The target is an HNH endonuclease.

Target sequence: MKLEIELVPKTAWFTNLRSHLSKSNWDVVRKKCYAKANYKCEICGGKGTKHPVECHEIWDFGNGKITLKGLIALCPSCHEVKHIGLAGIRGRGEIALRHFMKVNGVSRQIAEQYVKEAFALYHERSKREKWELDVRYLDEYLSND

Starting antibody Fv, with each chain numbered sequentially: VH: QVQLVQSGAEVKKPGASVKVSCKASGYTSTKHGIHWVRQAPGQGLEWIGKIRPDDDDTHFNQKFEDRATLTVDRSTSTVYMELSSLRSEDTAVYYCAKRGFLSFGYWGQGTTVTVSS VL: DIQMTQSPSSLSASVGDRVTITCRTSGNVERDLAWYQQKPGKAPKLLIYNADLLGDAVPSRFSGSGSGTDYTLTISSLQPEDFATYYCQHNVNYPRTFGGGTKVEIK

Predicted starting complex, target first:
């Protein structure tokens, strides 16, 4: 899938860089993320109307550890798909699913099966109560020694 | 893996200068600063300053600004800290440290500098 | 300059004790705060970065917390290898400054 969904476990829902970094460090990180992508979505090539892209974390989940593996700039529509659980709560689940189908070139049946499997993995990972967070990847982004 | 190897112990008289080296290996990125920290006997840690090897960008603790000099030899991946007009209170272990884990994740073994008459 | 005040300056504890060390800052360090462990004759070792994240290969009995100007290092069950001096340090601006240290000794 060109646009993938990886749901943050329920027991690690607090995991995001903005809540862990200083304001100034987050601003450096997100602005570098946007610039590396030339202010275009790295998945679909599109951009938003108000803000062209948003900075999204790429996490690896394993052995009780959540490791930051990268950062990706996404238009608001692709970013909403990454958060499809939240989109559903906000009444935007159908809109997010249609965007997923459009970007990936897949039928509704394939898309619904993919989303179902993403939630199954979310539930399995959410059985773990304690996660260790590793964000050393950010050393590539932060030059303010 | 990152390793920082420092030069050996120094004994100096008051008024002299000392130059301590710090050679980085294992990871060769020059965009992160090399910091210098000292520790007098029985005392805490004191930040001296930093230099970024790729562009020589420096910042100093005001206490050392007029006596400390930081330089880079890029051909050997070595940073130097020079402290002039030495006093007995400059007797300390001098550490170099490199950014890792958004903090001082990597440290040299330390260089003992003794200033005595 | 941001001043870092650690409490206590020293403490005595037994193996298995819960140990809490505090670091108060003269200005908001925005959770850009680290904790180091130092044993005699050795370089400092990073324990905690960004207020609450574990450094490489650091045992899970170490934890950090805090925000703004008040930060805490906790050792949940003290081990023989944990008798050392602990320092806090901020990275929010220049100069970088360290706390005065907390020596943890055998009771």
């Amino acid at each position: 899938m060109k646009l993938e969904i990886e749901l943050v476990p329920k027991t690690a829902w607090f995991t995001n860089l903005r809540s862990h970094l200083s304001k100034s460090n987050w601003d450096v990180v997100r602005k570098k993320c946007y610039a590396k992508a030339n202010y275009k979505c790295e998945i679909c090539g599109g951009k938003g109307t108000k803000h062209p892209v948003e900075c999204h974390e790429i996490w690896d989940f394993g052995n009780g550890k959540i490791t930051l593996k990268g950062l990706i700039a996404l238009c608001p529509s692709c970013h909403e798909v990454k958060h499809i659980g939240l989109a559903g709560i906000r009444g935007r689940g159908e809109i997010a699913l249609r965007h997923f189908m459009k970007v990936n070139g897949v039928s509704r049946q394939i898309a619904e099966q993919y989303v179902k499997e993403a939630f199954a993995l979310y539930h399995e990972r959410s059985k773990r109560e304690k996660w260790e967070l590793d964000v050393r990847y950010l050393d590539e982004y932060l030059s303010n020694d | 893996q990152v390793q920082l190897v420092q030069s050996g112990a120094e004994v100096k008289k008051p008024g002299a200068s000392v130059k301590v080296s710090c050679k980085a290996s294992g990871y060769t990125s020059t965009k992160h600063g090399i910091h210098w920290v000292r520790q007098a006997p029985g005392q805490g840690l004191e930040w001296i300053g930093k230099i970024r090897p790729d562009d020589d960008d420096t910042h100093f603790n005001q206490k050392f600004e007029d006596r400390a000099t930081l330089t880079v030899d890029r051909s050997t991946s070595t940073v130097y800290m020079e402290l002039s007009s030495l006093r007995s209170e400059d007797t300390a272990v001098y550490y170099c440290a490199k950014r890792g884990f958004l903090s001082f994740g990597y440290w040299g073994q330390g260089t003992t500098v003794t200033v005595s008459s | 300059d941001i001043q870092m005040t650690q409490s206590p300056s020293s403490l005595s504890a037994s193996v298995g004790d819960r140990v809490t060390i505090t670091c108060r800052t003269s200005g908001n360090v925005e959770r850009d705060l680290a904790w180091y462990q130092q044993k005699p004759g050795k370089a400092p070792k990073l324990l905690i970065y960004n207020a609450d994240l574990l450094g490489d290969a650091v045992p899970s009995r170490f934890s950090g917390s805090g925000s703004g100007t008040d930060y805490t290092l906790t050792i949940s069950s003290l081990q023989p290898e944990d008798f050392a001096t602990y320092y806090c340090q901020h990275n929010v601006n220049y100069p970088r400054t360290f706390g005065g240290g907390t020596k943890v000794e055998i009771k």

All structures and effects on binding described here came from computation rather than experiment.

The first design carried heavy-chain Arg99→Lys and ranked worse than the starting antibody. Arg99, in CDR-H3, had only grazed target Asp139, Leu142, Asn144 and Asp145, yet with lysine no reliable binding pose emerged. Positive charge alone was apparently insufficient, and arginine's longer reach or broader hydrogen-bonding group may have mattered.

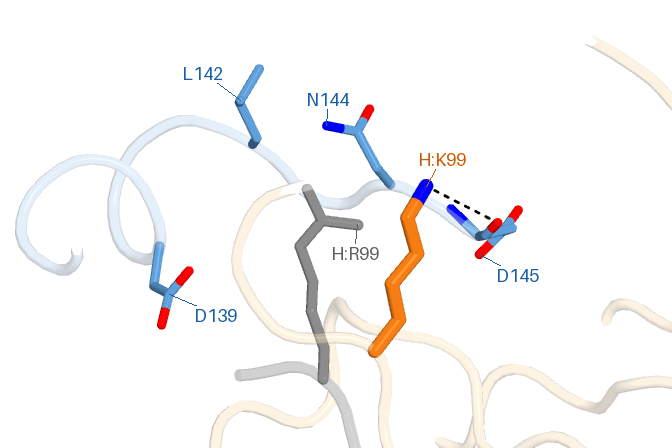
Heavy-chain Arg99→Lys near target Asp139, Leu142, Asn144 and Asp145, with the old side chain gray, the new one orange and target residues blue. Throughout, dashed lines are the polar contacts of just the one model drawn; only those that persist from model to model count as bonds in the text.

Heavy-chain Asp54→Tyr, in CDR-H2, was predicted to be beneficial and was kept. Neither side chain made a stable contact with the target, but heavy-chain Arg99 gained a salt bridge to target Asp145. The effect was probably indirect, perhaps reflecting the removal of a negative charge from a loop facing an acidic region.

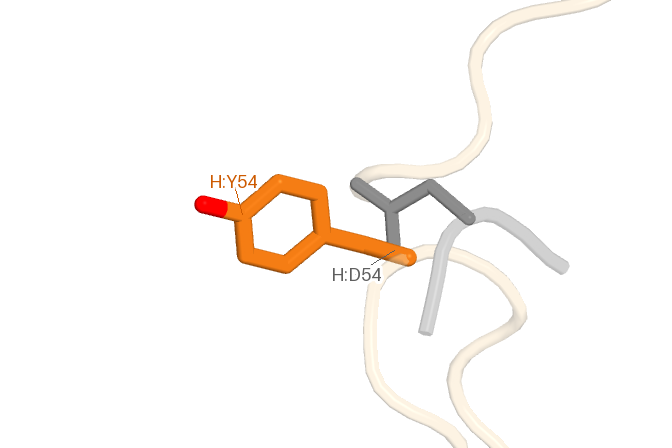
Heavy-chain Asp54→Tyr, with no target residue near enough to draw.

With heavy-chain Ser103→Gly, the design ranked worse than the best design so far. Neither residue engaged the target directly. New hydrogen bonds formed to target Ser143 and Asp145, but the Arg99 salt bridge disappeared, as did the packing of heavy-chain Phe101 against target Arg136 and a hydrogen bond from light-chain Glu30 to target Lys23. Glycine may have loosened CDR-H3.

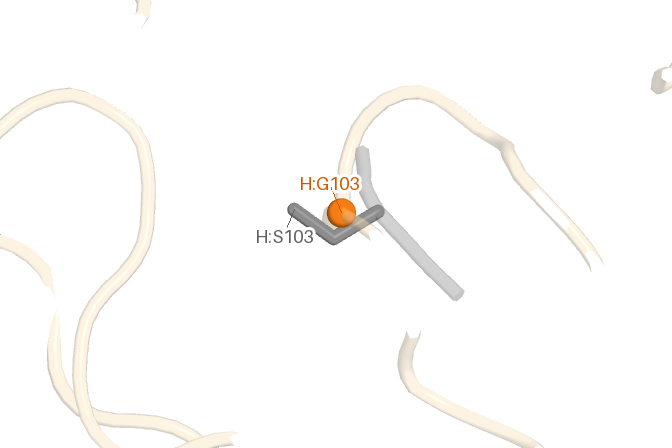
Heavy-chain Ser103→Gly, with no target residue within drawing range.

Heavy-chain His32→Tyr, in CDR-H1, was predicted to be neutral and was set aside. Tyrosine preserved the packing against target Ser143 but lacked histidine's hydrogen bond to the target Asp139 backbone. Heavy-chain Arg52 gained packing against target Asn144, while heavy-chain Gly33 lost its hydrogen bond to Asp145. These changes seemed to cancel.

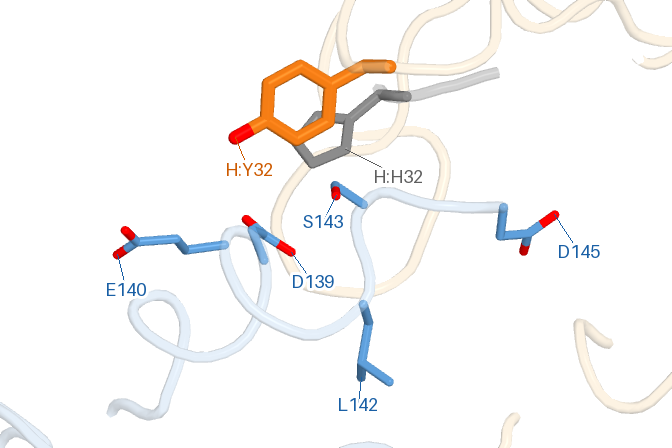
Heavy-chain His32→Tyr beside target Asp139, Glu140, Leu142, Ser143 and Asp145.

Heavy-chain Gly100→Tyr left the ranking about the same and was not retained. Glycine had only brushed target Asp139, whereas the ring lay against target Arg136, and neighboring Phe101 gained contact with target Val135. However, heavy-chain Leu102 lost its packing against target Leu138, and the Gly33 hydrogen bond to Asp145 broke. The added bulk appeared merely to redistribute contacts.

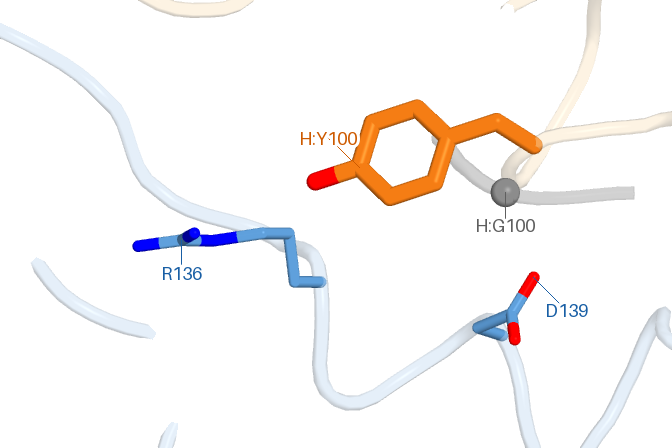
Heavy-chain Gly100→Tyr with target Arg136 and Asp139.

The next design combined heavy-chain His32→Tyr/Asp57→Glu and ranked better, so both mutations were carried forward. Tyr32 behaved as before, and position 57, in CDR-H2, made no lasting target contact with either residue. This time, light-chain Tyr94 gained a hydrogen bond and light-chain Arg96 a salt bridge to target Asp145. Since Tyr32 alone had been neutral, Glu57 probably contributed indirectly, by itself or together with the tyrosine.

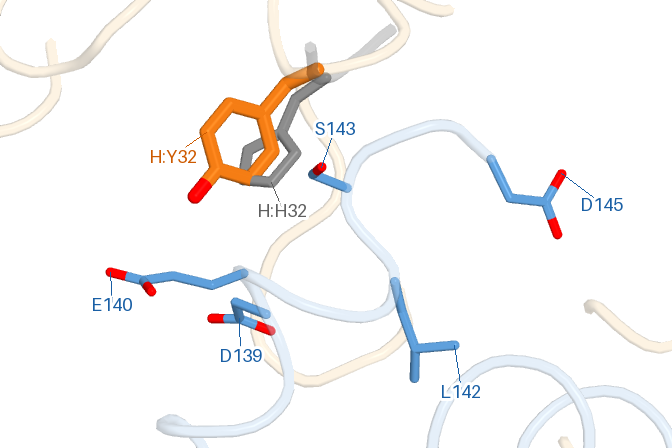
Heavy-chain His32→Tyr in the double mutant, with target Asp139, Glu140, Leu142, Ser143 and Asp145.

For heavy-chain Tyr54→Arg, the prediction was neutral, and tyrosine stayed. Arginine turned a glancing contact with target Asn144 into a hydrogen bond, and light-chain Leu53 gained packing against target His20, without net benefit. That such different side chains ranked alike suggested that losing the original aspartate mattered more than what replaced it.

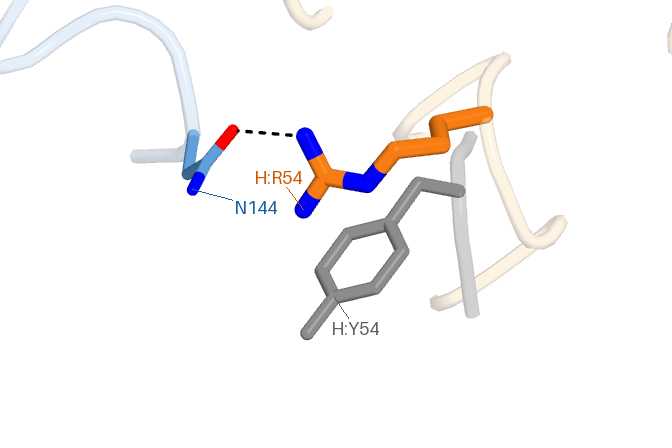
Heavy-chain Tyr54→Arg next to target Asn144.

Heavy-chain Tyr32→Ile/His35→Gly was predicted to be strongly deleterious, and the complex could not be modeled with confidence. Tyr32 had rested against target Ser143, and His35 had hydrogen-bonded to the backbone of target Asp145. Removing both rings plausibly undermined the site holding the target's C-terminal tail, although the responsibility could not be divided between them.

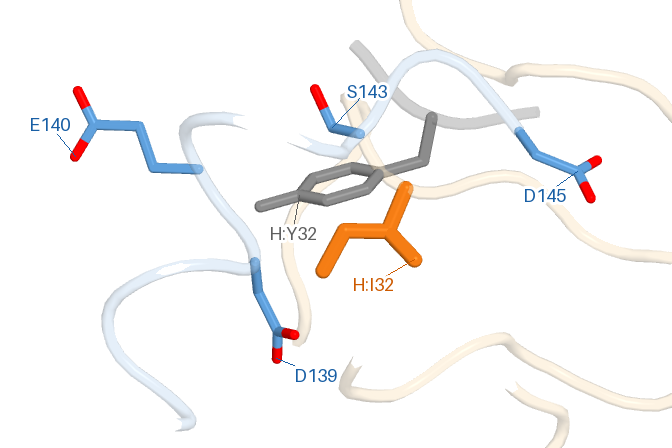
Heavy-chain Tyr32→Ile with target Asp139, Glu140, Ser143 and Asp145.

Light-chain Leu53→Pro, in CDR-L2, ranked better and became part of the best design so far. Both residues packed against target Leu133. Light-chain Tyr49 gained a hydrogen bond to the target Arg136 backbone, while heavy-chain Arg99 exchanged its Asp145 salt bridge for a hydrogen bond to the target Leu142 backbone. Proline restricts backbone motion and may have steadied the loop while preserving a nonpolar contact.

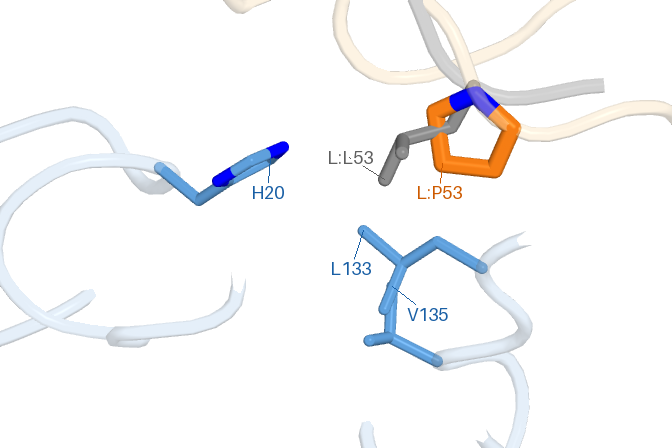
Light-chain Leu53→Pro among target His20, Leu133 and Val135.

Pairing heavy-chain Ser103→Gly with light-chain Leu54→Arg gave a design that ranked far worse. Ser103 had made no stable target contact, and Leu54 had only skimmed target Glu132 and Leu133. No dependable pose remained to explain the decline. Gly103 was a suspect, having been deleterious alone, but this design could not separate the mutations.

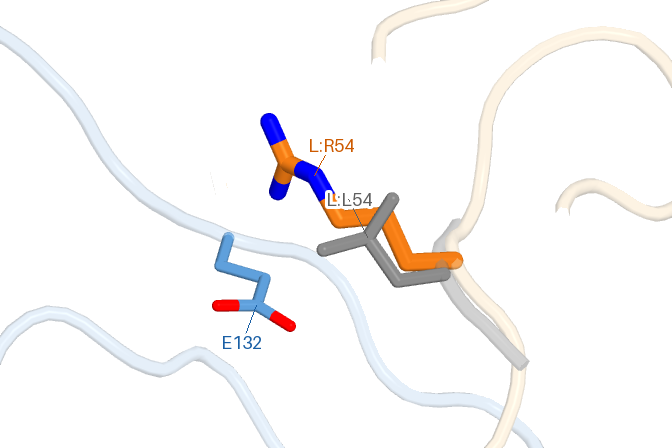
Light-chain Leu54→Arg near target Glu132, in the design containing heavy-chain Gly103.

Light-chain Leu54→Arg/Val92→Ile was predicted to be beneficial, and both mutations were adopted. Arg54 packed against target Glu132 and formed a salt bridge with it, an interaction unavailable to leucine. Ile92, in CDR-L3, just reached target Ser22, where valine had made no stable contact. Charge pairing offered the more evident explanation, but neither mutation was tested alone.

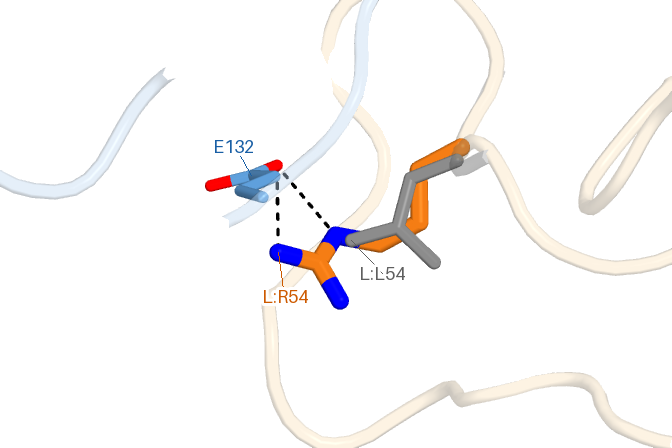
Light-chain Leu54→Arg near target Glu132, in the design containing light-chain Ile92.

Heavy-chain Phe101→Val ranked worse. Valine retained both the packing against target Arg136 and the backbone hydrogen bond to target Asp139. Elsewhere, heavy-chain Arg99 regained its salt bridge and light-chain Tyr49 packed against Arg136, but heavy-chain Gly33 lost its backbone hydrogen bond to target Ser143. An aromatic face may cover an arginine better than a small branched side chain can.

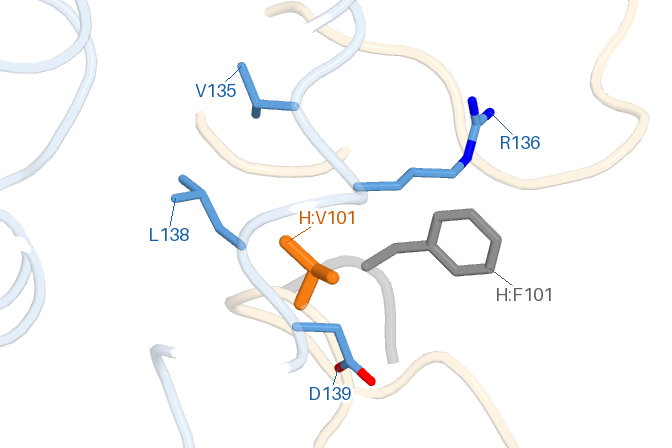
Heavy-chain Phe101→Val with target Val135, Arg136, Leu138 and Asp139.

A deleterious effect was predicted for heavy-chain Ser29→Phe/Ser103→Gly. Neither position engaged the target before or after mutation. Heavy-chain Tyr32 gained contacts with target Asp139, but Phe101 shifted from target Arg136 to Leu21, and hydrogen bonds to the target Leu142 and Ser143 backbones were lost. Every design containing Gly103 had ranked worse, consistent with serine supporting CDR-H3, though the effect of Phe29 remained unresolved.

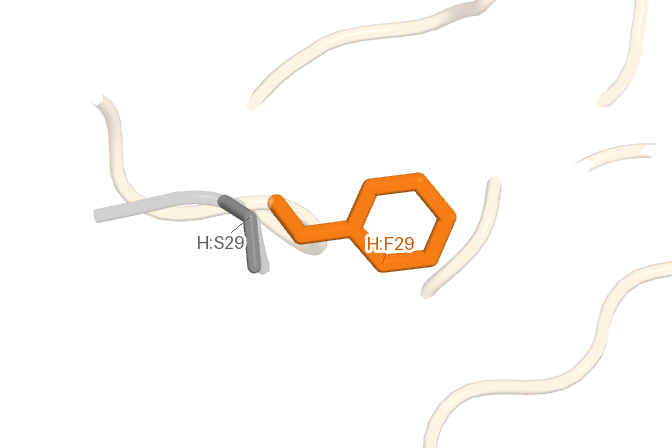
Heavy-chain Ser29→Phe, with no target residue close enough to appear.

The reversion light-chain Pro53→Leu ranked worse. Leucine still packed against target Leu133, but light-chain Tyr49 lost the hydrogen bond to Arg136 that had appeared with proline. This supported the inference that proline helped by positioning its neighbors.

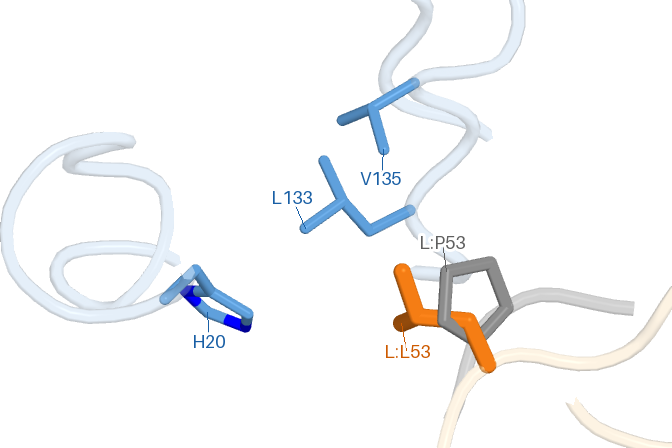
Light-chain Pro53→Leu with target His20, Leu133 and Val135.

Heavy-chain Gly100→Phe combined with light-chain Pro53→Leu was predicted to be strongly deleterious. Leu53 kept the contact with target Leu133. Phe100 packed against target Arg136, while Phe101 moved from that residue to target Val135 and Leu138. Heavy-chain Lys31 and Gly33 lost their hydrogen bonds to target Ser143, with Gly33 switching to Asn144. The decline exceeded that of the reversion alone, suggesting an added cost from Phe100 in this setting, although tyrosine there had been neutral in an earlier design.

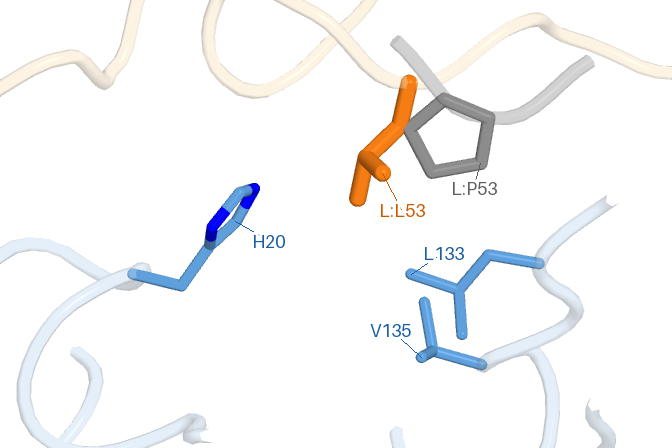
Light-chain Pro53→Leu in the double mutant, with target His20, Leu133 and Val135.

Heavy-chain Gly33→Ala ranked about the same and was not kept. The hydrogen bond to target Ser143 survived, as was reasonable for an interaction between backbones. Heavy-chain Tyr32 gained packing against target Asp139, and light-chain Arg54 lost packing against target Glu132. The extra methyl group seemed merely tolerated.

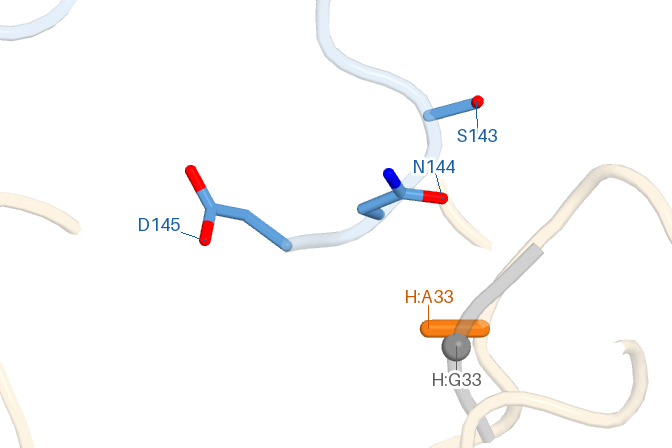
Heavy-chain Gly33→Ala beside target Ser143, Asn144 and Asp145.

The best design overall carried heavy-chain His32→Tyr/Asp54→Tyr/Asp57→Glu and light-chain Leu53→Pro/Leu54→Arg/Val92→Ile. It ranked far better than the starting antibody, with a confidently predicted interface.

Final sequence: VH: QVQLVQSGAEVKKPGASVKVSCKASGYTSTKYGIHWVRQAPGQGLEWIGKIRPYDDETHFNQKFEDRATLTVDRSTSTVYMELSSLRSEDTAVYYCAKRGFLSFGYWGQGTTVTVSS VL: DIQMTQSPSSLSASVGDRVTITCRTSGNVERDLAWYQQKPGKAPKLLIYNADPRGDAVPSRFSGSGSGTDYTLTISSLQPEDFATYYCQHNINYPRTFGGGTKVEIK

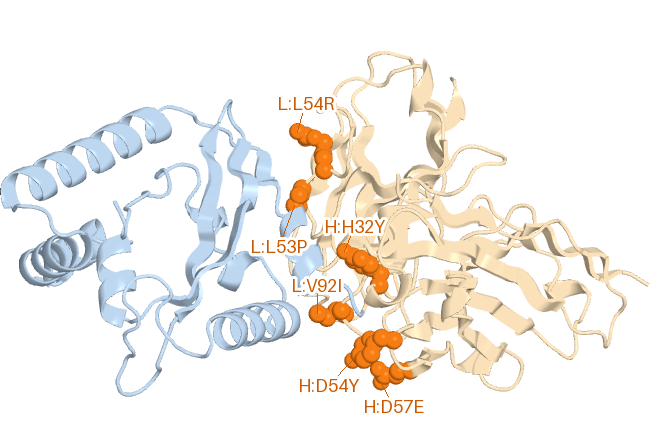
The final complex, with the target pale blue, the antibody pale orange and the mutated side chains as orange spheres.

The predictions favored positive side chains opposite the target's acidic residues: light-chain Arg54 at Glu132, heavy-chain Lys31 at Glu140 and light-chain Arg96 at Asp145. The target's tail, from Leu142 to Asp145, was also held by heavy-chain Arg99, His35, Arg52, a ring at position 32 and a small residue at 33, together with light-chain Tyr94. The target helix bearing Arg136, Leu138 and Asp139 suited aromatic Phe101 and nonpolar Leu102 in the heavy chain, with light-chain Asp56 pairing with Arg136. Light-chain Pro53 and Tyr49 covered target Leu133 and Val135, while light-chain Glu30, Arg31, Asp32 and Asn50 provided a polar surface for the target stretch from His20 to Asn25.

In the heavy chain, the predictions argued against aspartate at 54, lysine at 99, valine at 101, glycine at 103 and removing the rings at 32 and 35 together, and they showed no advantage for a ring at 100. In the light chain, they preferred proline to leucine at 53. Overall, they favored complementary charges and loops that kept existing contacts in place over bulk added for an extra contact.